# Nanobody design against a putative pre-16S rRNA nuclease

The target was a putative pre-16S rRNA nuclease from Mycoplasmatota.

Target sequence: MRKLGLDLGNRTLGIALSDELGFLASGLETFRFEEKDFKSALDYTLKVIVQYNVDSVVLGLPKNMDGSLGEQANLTKEFKLDLERESNIKVILWDERLTSRMASNMMKSQNLKRKKRKKDIDKMAAIIILQGYLDSQG

Starting nanobody, numbered sequentially along the chain: QVQLQESGGGLVQAGGSLRLSCAASGSFFSIALAGWYRQAPGKQREFVAISFRDRIEYAGSVKGRFTISRDNAKNTVYLQMNSLEPEDTAVYYCNVKTSFNDYWGQGTQVTVSA

Computed backbone of the complex, before any changes:
């Protein structure tokens, strides 16, 4: 079953999708919405879950530099609760601080200079979140 | 521009064997998910075999008969198909996938006669 990775910002939802066996995370898209209109992000996520037969969601949990939880983390937790209620699938919070080194390594190993577009960069966080989770499971 | 070059398809009698090859251009191959899918007439494209890092997985219908392997030095993924059956008749597609790109070959026909 496919896994979905999400990076929720105030205006953007970065979306990554795994292969059918949960080995590799690939960028799907960046969905844009009006500032803090998380209902739109939720509705779009529900559509993607049905379209790709997703069985679980990995949602990045942002933390302040000192490890504390700020406003964005609370909004993310609210989004998780809404998504679980509406979809009946498990949503896993994934600490985004665990993905910083992976982001740097991914950019180096992928050699994406000429192919890199702004929308590809926007998807990178979701890919790293999902791949980090997938790697922890195997 | 990445290109996938498939070869090795053809006509074979039931019980026979074929080996498909897919050569990829580009330096990313060693970190990519490489695999094979197939599509029979009137059916959806279906998973056959995937290789990623040290992980390999097969569709239940081909397990024990088909073997996926890869040669990272040649940027090539292979599908050894043994004990072929008429129901294996399909167009076989090579797929090479990275975090940012999803590449597909043009397909190669495999026909297994009774």
């Amino acid at each position: 079953m496919r896994k979905l990775g999400l990076d929720l910002g105030n205006r953007t939802l970065g979306i990554a999708l795994s292969d059918e066996l949960g080995f590799l995370a690939s960028g799907l898209e960046t969905f844009r919405f009006e500032e803090k209109d998380f209902k739109s992000a939720l509705d779009y996520t529900l559509k993607v879950i049905v379209q790709y037969n997703v069985d679980s969601v990995v949602l990045g949990l942002p933390k302040n530099m000192d490890g504390s939880l700020g406003e964005q983390a609370n909004l993310t937790k609210e989004f998780k609760l809404d998504l679980e209620r509406e979809s009946n699938i498990k949503v896993i919070l994934w600490d985004e601080r665990l993905t910083s080194r992976m982001a740097s390594n991914m950019m180096k190993s992928q050699n994406l200079k000429r192919k890199k577009r702004k929308k590809d960069i926007d998807k990178m966080a979701a890919i790293i979140i999902l791949q980090g989770y997938l790697d922890s499971q195997g | 521009q990445v290109q996938l070059q498939e070869s090795g398809g053809g006509l074979v009698q039931a019980g026979g064997s074929l080996r498909l090859s897919c050569a990829a251009s580009g330096s990313f191959f060693s970190i990519a998910l490489a695999g094979w899918y197939r599509q029979a007439p009137g059916k959806q494209r279906e998973f056959v075999a995937i290789s990623f890092r040290d992980r390999i997985e097969y569709a239940g219908s081909v397990k024990g008969r088909f073997t996926i392997s890869r040669d990272n030095a040649k940027n090539t993924v292979y599908l050894q198909m043994n004990s072929l059956e008429p129901e294996d008749t399909a167009v076989y597609y090579c797929n090479v996938k990275t975090s940012f790109n999803d590449y597909w070959g043009q397909g190669t026909q495999v026909t297994v006669s009774a």

All structures and binding outcomes here are computed predictions, not laboratory measurements.

Candidate 1. I50V shortened a binder CDR2 residue that had packed against target loop residues L21 and F23. All told, the variant was predicted to bind more strongly than the starting nanobody, and it became the working design. Valine touched only F23, which binder L33 now reached too. The smaller side chain may have let its neighbors settle against this hydrophobic loop.

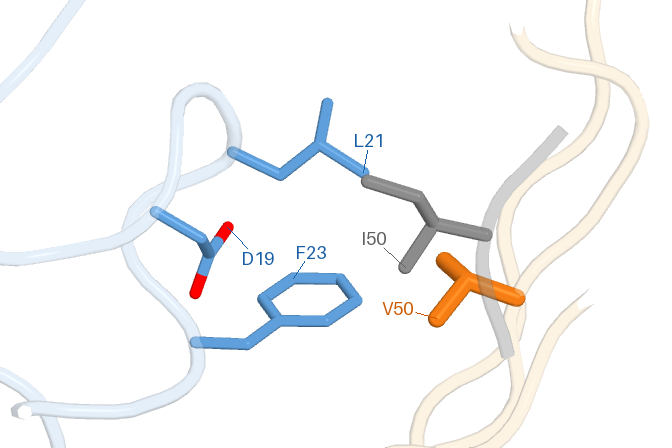
I50V near target D19, L21 and F23, with the old side chain gray, the new one orange and target residues blue. The close-ups each come from a single predicted structure, whose polar contacts are dashed; the text follows the consensus of the predictions, so the two can differ.

Candidate 2. I31P changed a CDR1 residue that lay against target S109. S99Y changed a CDR3 residue that hydrogen-bonded to the backbone of target A25 and G27 and touched I127. The pair likely favored complex formation and was carried forward. Y99 kept the backbone bond to G27 and packed against target L24, M106, I127 and Q131, while P31 only grazed L24. Binder R55 lost a salt bridge to target D135. A ring spanning the target's loop and helices plausibly explained the gain, though neither mutation was tried alone.

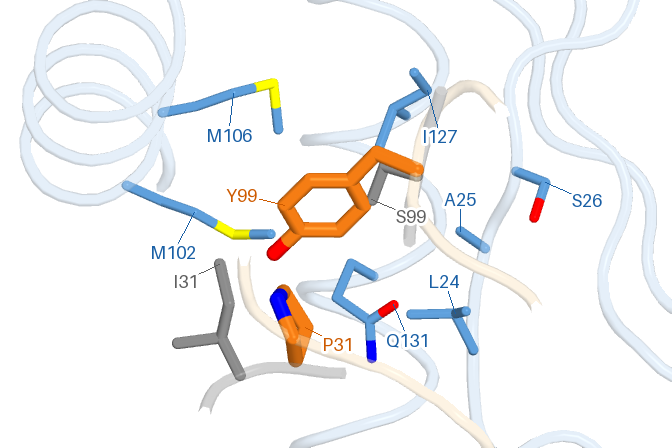
S99Y and I31P, with target L24, M106, I127 and Q131.

Candidate 3. L33W enlarged a CDR1 residue resting on target D19, F23 and L24, and Y99A removed the ring between loop and helices. Following these mutations, the target was expected to be bound far worse than by the working design. W33 met D19 and L21 instead, and A99 retained only the G27 bond and I127. Both positions had let go of L24, so lost packing at either could have been responsible.

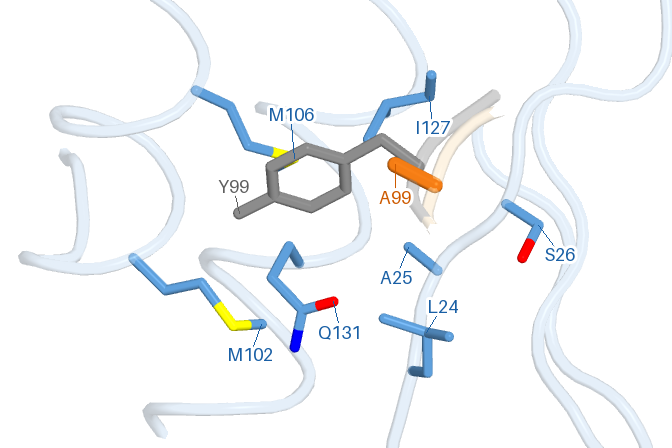
Y99A, with target L24, M106, I127 and Q131.

Candidate 4. F100W enlarged a CDR3 ring that contacted target M106, Q110, D120, M124 and I127. Overall, the variant was predicted to bind about as well as the working design and was not kept. Tryptophan lay against K123, M124 and I127. This largely helical surface seemed to accept either ring, with little to choose between them.

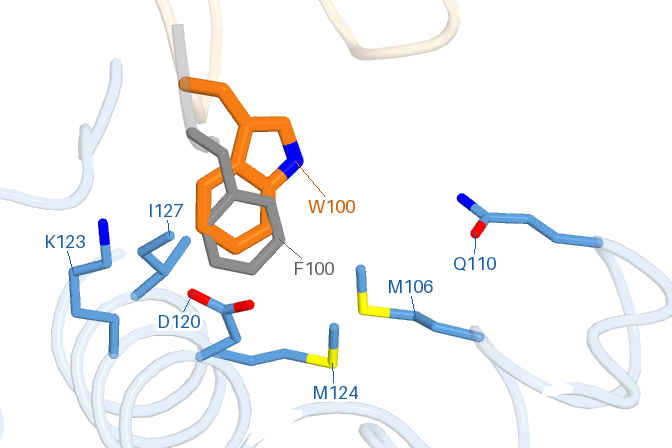
F100W, with target M106, Q110, K123, M124 and I127.

Candidate 5. R53D and R55I replaced CDR2 arginines, the first salt-bridged to target D135 and the second lying against F23. The pair likely disfavored complex formation by a wide margin and was dropped. No reliable binding pose emerged. Putting a negative charge opposite D135 could have turned attraction into repulsion, but the effect of R55I could not be separated out.

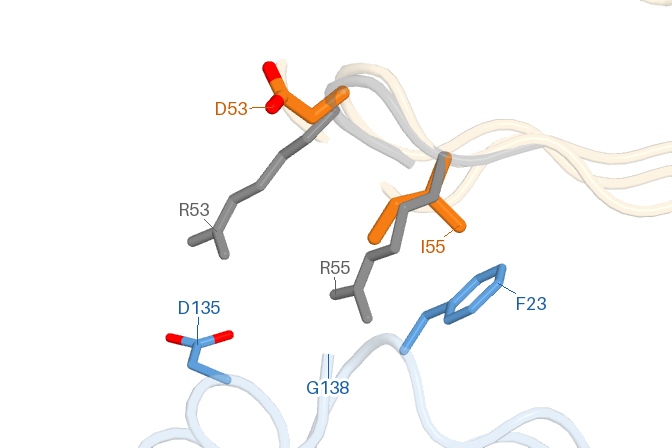
R53D and R55I laid onto the earlier pose, with target F23, D135 and G138.

Candidate 6. L33F, Y99N and F100G changed the binder's leucine on the target loop and both CDR3 rings on target M106 and I127. With these mutations, predicted binding fell far below that of the working design, which stayed in place. The model could not dock the variant with confidence. Polar asparagine and glycine, which has no side chain, probably left too little to cover the hydrophobic helix surface.

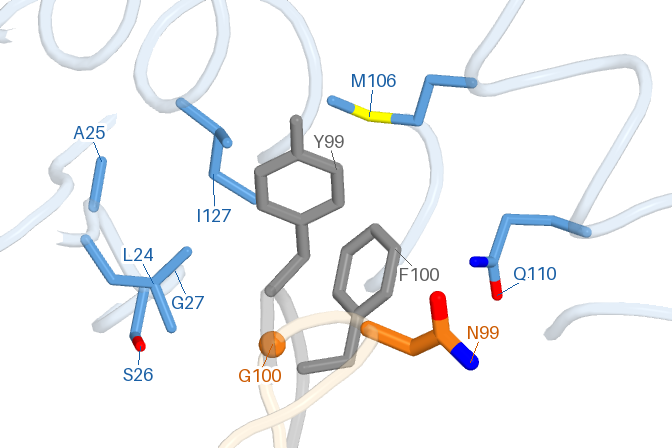
Y99N and F100G laid onto the earlier pose, with target L24, M106, Q110 and I127.

Candidate 7. R55Y replaced the arginine against target F23, and Y99W enlarged the ring among target L24, M106, I127 and Q131. All told, the variant was predicted to bind much more weakly and was set aside. Its placement was too uncertain to read contacts from. Tryptophan may have been too bulky for the tyrosine's site, or R55 may have been needed.

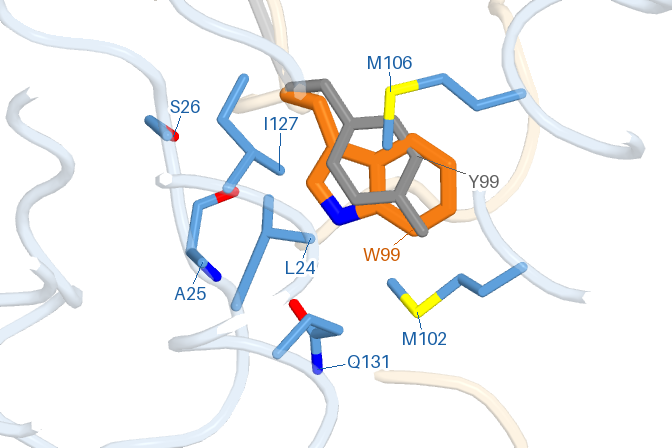
Y99W laid onto the earlier pose, with target L24, M106, I127 and Q131.

Candidate 8. R53S, R55Q and E57L removed CDR2 charges: R53 had paired with target D135, R55 had touched F23, and E57 had touched L21 and F23. Together they likely disfavored complex formation strongly, and none was kept. No dependable pose was found. As in candidate 5, both arginines were gone, suggesting that positive charge near D135 mattered.

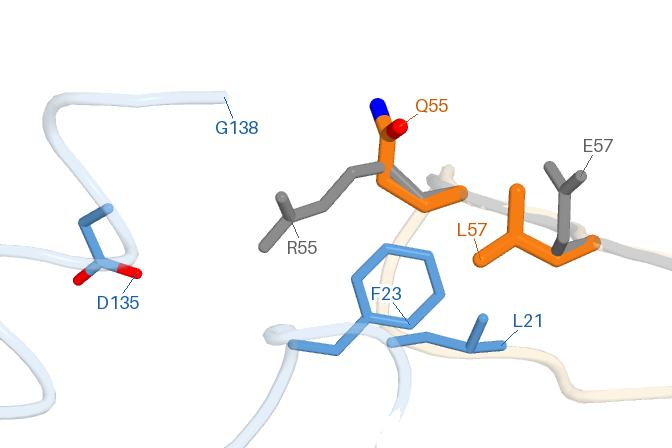
E57L and R55Q laid onto the earlier pose, with target L21, F23 and D135.

Candidate 9. P31A changed the proline that grazed target L24, and Y99T shrank the tyrosine spanning loop and helices. After these mutations, the target was expected to be bound far worse than by the working design, which was retained. The pose shifted, and A31 brushed target Q110. T99 kept G27 and I127 and hydrogen-bonded to Q110, while binder V50 gained L21 and F100 lost M106. The new polar contacts apparently could not replace the aromatic packing.

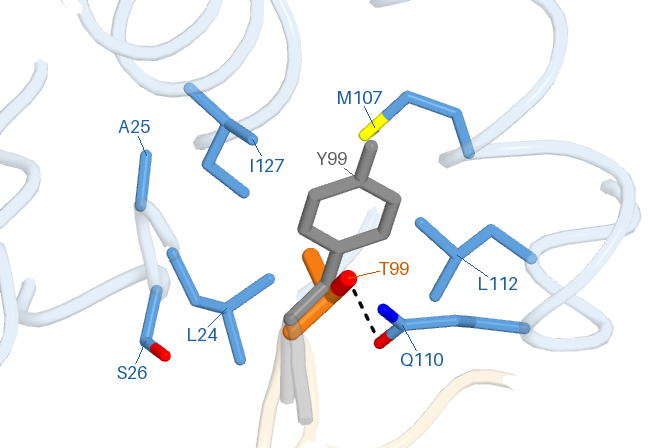
Y99T, with target L24, Q110 and I127.

Candidate 10. V50I restored isoleucine where valine touched target F23, and Y99T again removed the ring from target L24, M106, I127 and Q131. On balance, the variant was predicted to bind far more weakly and was discarded. I50 reached L21 as well as F23, but T99 held only the G27 bond and I127. Since isoleucine had already fared worse than valine in candidate 1, both mutations probably contributed.

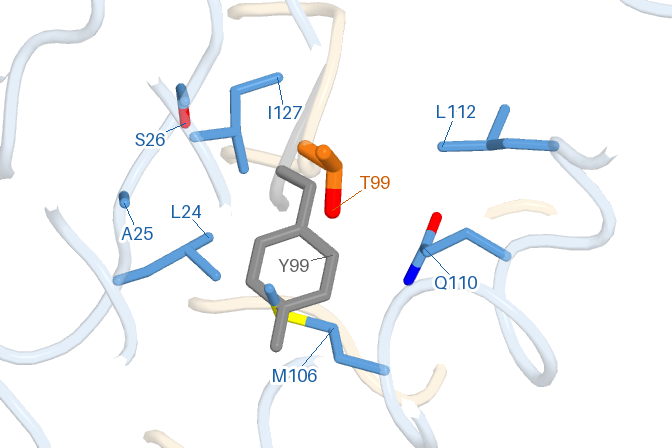
Y99T, with target L24, M106, Q110 and I127.

Candidate 11. A34V changed a CDR1 residue with no steady target contact, and V50I again lengthened the valine on target F23. The pair likely disfavored complex formation and was not adopted. V34 stayed clear of the target, I50 added L21, and binder framework residue Y37 gained packing and a hydrogen bond with target E20. These added contacts did not explain the decline, though it agreed with the earlier preference for valine.

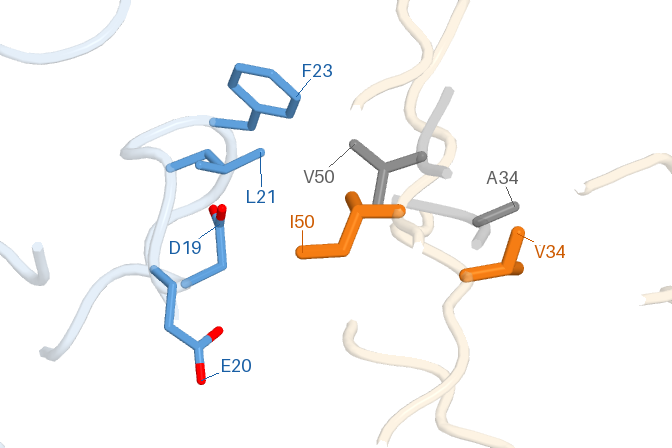
V50I and A34V, with target D19, E20, L21 and F23.

Candidate 12. P31I replaced the proline beside target L24, and K97Q neutralized a CDR3 lysine that lightly touched target D19 and L24. Following both, modelled binding was far worse than for the working design, and neither was kept. I31 returned to target S109, Q97 brushed D19, L24 and S26, and binder V50 gained L21. The contacts offered little explanation. Proline may have steadied CDR1, or lysine's charge may have complemented D19.

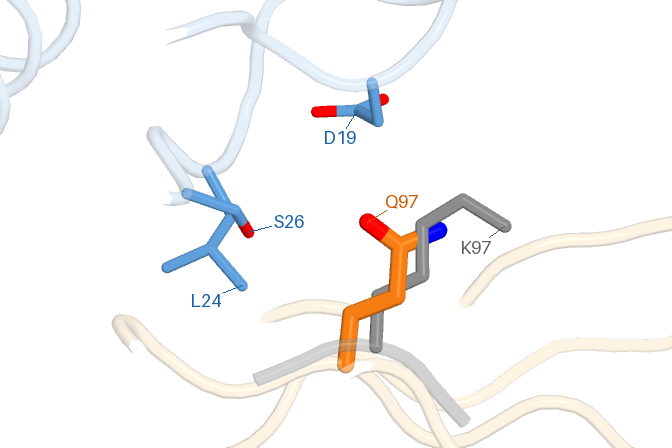
K97Q, with target D19, L24 and S26.

Candidate 13. P31Y and L33Y put tyrosines at CDR1 positions facing target L24, with L33 also on D19 and F23. Y99L replaced the ring against target L24 and the helices. Taken together, the variant was predicted to bind much more weakly and was dropped. It had no trustworthy pose. Crowding at the target loop and loss of the flat CDR3 ring were both plausible causes.

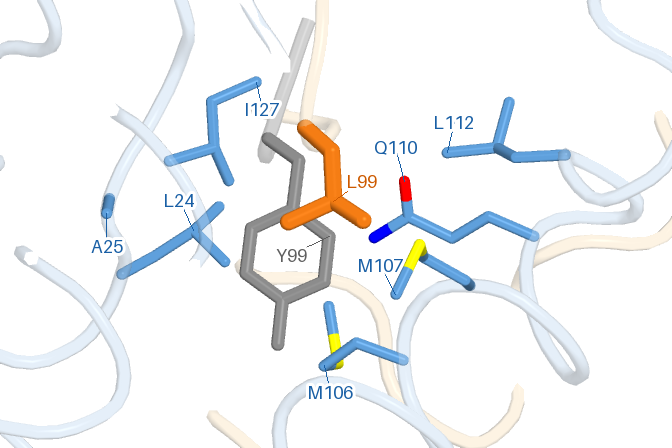
Y99L, with target L24, M106, Q110 and I127.

Candidate 14. F29D replaced a CDR1 ring on target Q110, I56T changed a CDR2 residue without steady target contact, and F100W enlarged the ring on target M106, Q110, D120, M124 and I127. The combination likely favored complex formation and became the working design. W100 packed on M106, M124 and I127, while D29 and T56 made no lasting contact. Target L21 gained binder V50 and lost E57. Because F100W alone had been neutral, the gain presumably involved one or both polar substitutions, perhaps through loop conformation, but the contacts did not show how.

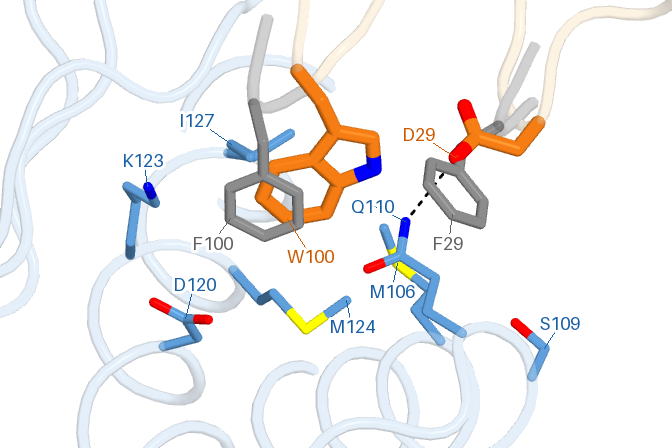
F100W and F29D, with target M106, Q110, M124 and I127.

Candidate 15. P31V changed the proline near target L24, F52W enlarged a CDR2 ring on target F23 and L24, and Y99F removed the hydroxyl from the tyrosine spanning loop and helices. With these changes, the target was expected to be bound far worse than by the working design, which stood. The binder moved to another surface. V31 grazed target L46, V50 and E86, W52 met K47 and hydrogen-bonded to the D43 backbone, and F99 touched I49. Binder V50 left the target loop, and R53 lost its salt bridge. Tryptophan may have crowded the original site, though any of the mutations could have caused the move.

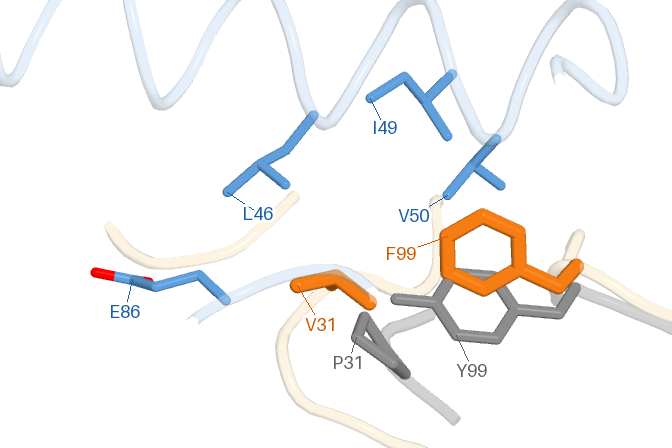
Y99F and P31V, with the old binder laid onto the new pose, near target L46, I49, V50 and E86.

Candidate 16. V50L lengthened the binder valine, which by now touched target L21 and F23. All told, the variant was predicted to bind more weakly, so valine stayed. Leucine touched the same residues, while binder E57 regained L21 and K97 lost target D19. As with isoleucine, the extra bulk may have disturbed the fit of neighboring residues.

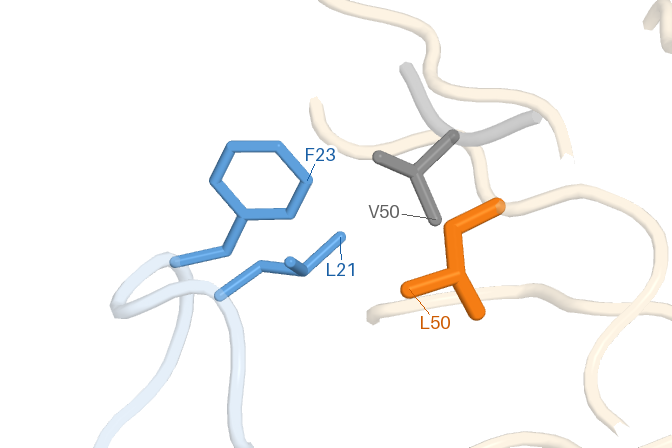
V50L, with target L21 and F23.

Candidate 17. F52Q removed the ring on target F23 and L24, K97W replaced the lysine against target D19, and W100F shrank the ring on target M106, M124 and I127. The set likely disfavored complex formation heavily and was not kept. No convincing pose was obtained. Phenylalanine had served at position 100 before, so suspicion fell mainly on the polar residue at 52 and the bulky, uncharged one at 97.

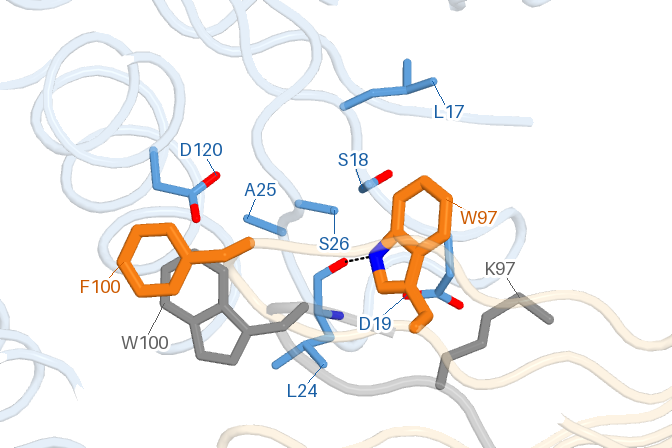
W100F and K97W, with target D19, L24, S26 and D120.

The best design was candidate 14, carrying F29D, I31P, I50V, I56T, S99Y and F100W. It was predicted to bind far better than the starting nanobody, with a confidently modelled interface.

Final sequence: QVQLQESGGGLVQAGGSLRLSCAASGSFDSPALAGWYRQAPGKQREFVAVSFRDRTEYAGSVKGRFTISRDNAKNTVYLQMNSLEPEDTAVYYCNVKTYWNDYWGQGTQVTVSA

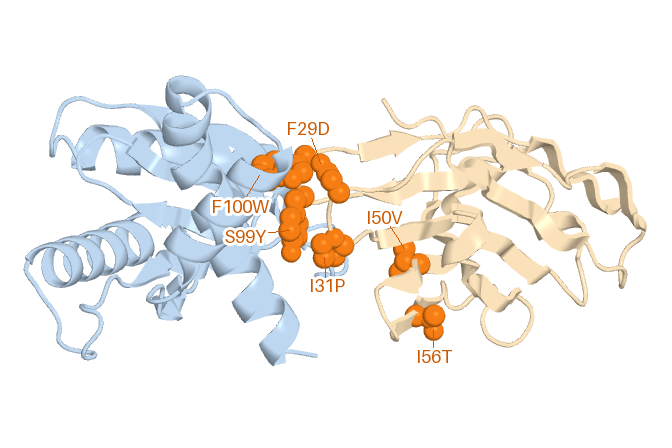
The final complex, with the target pale blue, the binder pale orange and side chains that differ from the start as orange spheres.

The predictions favored a binder that covered both the target's L21, F23 and L24 loop and its neighboring helices. The loop was held by hydrophobic binder residues L33, F47, V50 and F52, flanked by R55 and E57. Valine suited position 50 better than isoleucine or leucine. In CDR3, T98 and Y99 made backbone hydrogen bonds to the target strand at S26 and G27, and the Y99 ring bridged L24 to M106, I127 and Q131. Position 100 accepted phenylalanine or tryptophan against M106, M124 and I127. Binder R53 and K97 placed positive charge near target D135 and D19. Proline at 31 and polar residues at 29 and 56 accompanied predicted gains while making little or no contact.

The predictions argued against replacing Y99, putting aromatics at 33, changing F52, or removing the positive charges at 53, 55 and 97. Those mutations were only tried in combinations, so their individual costs remained uncertain, whereas the preference for valine at 50 rested on single mutations.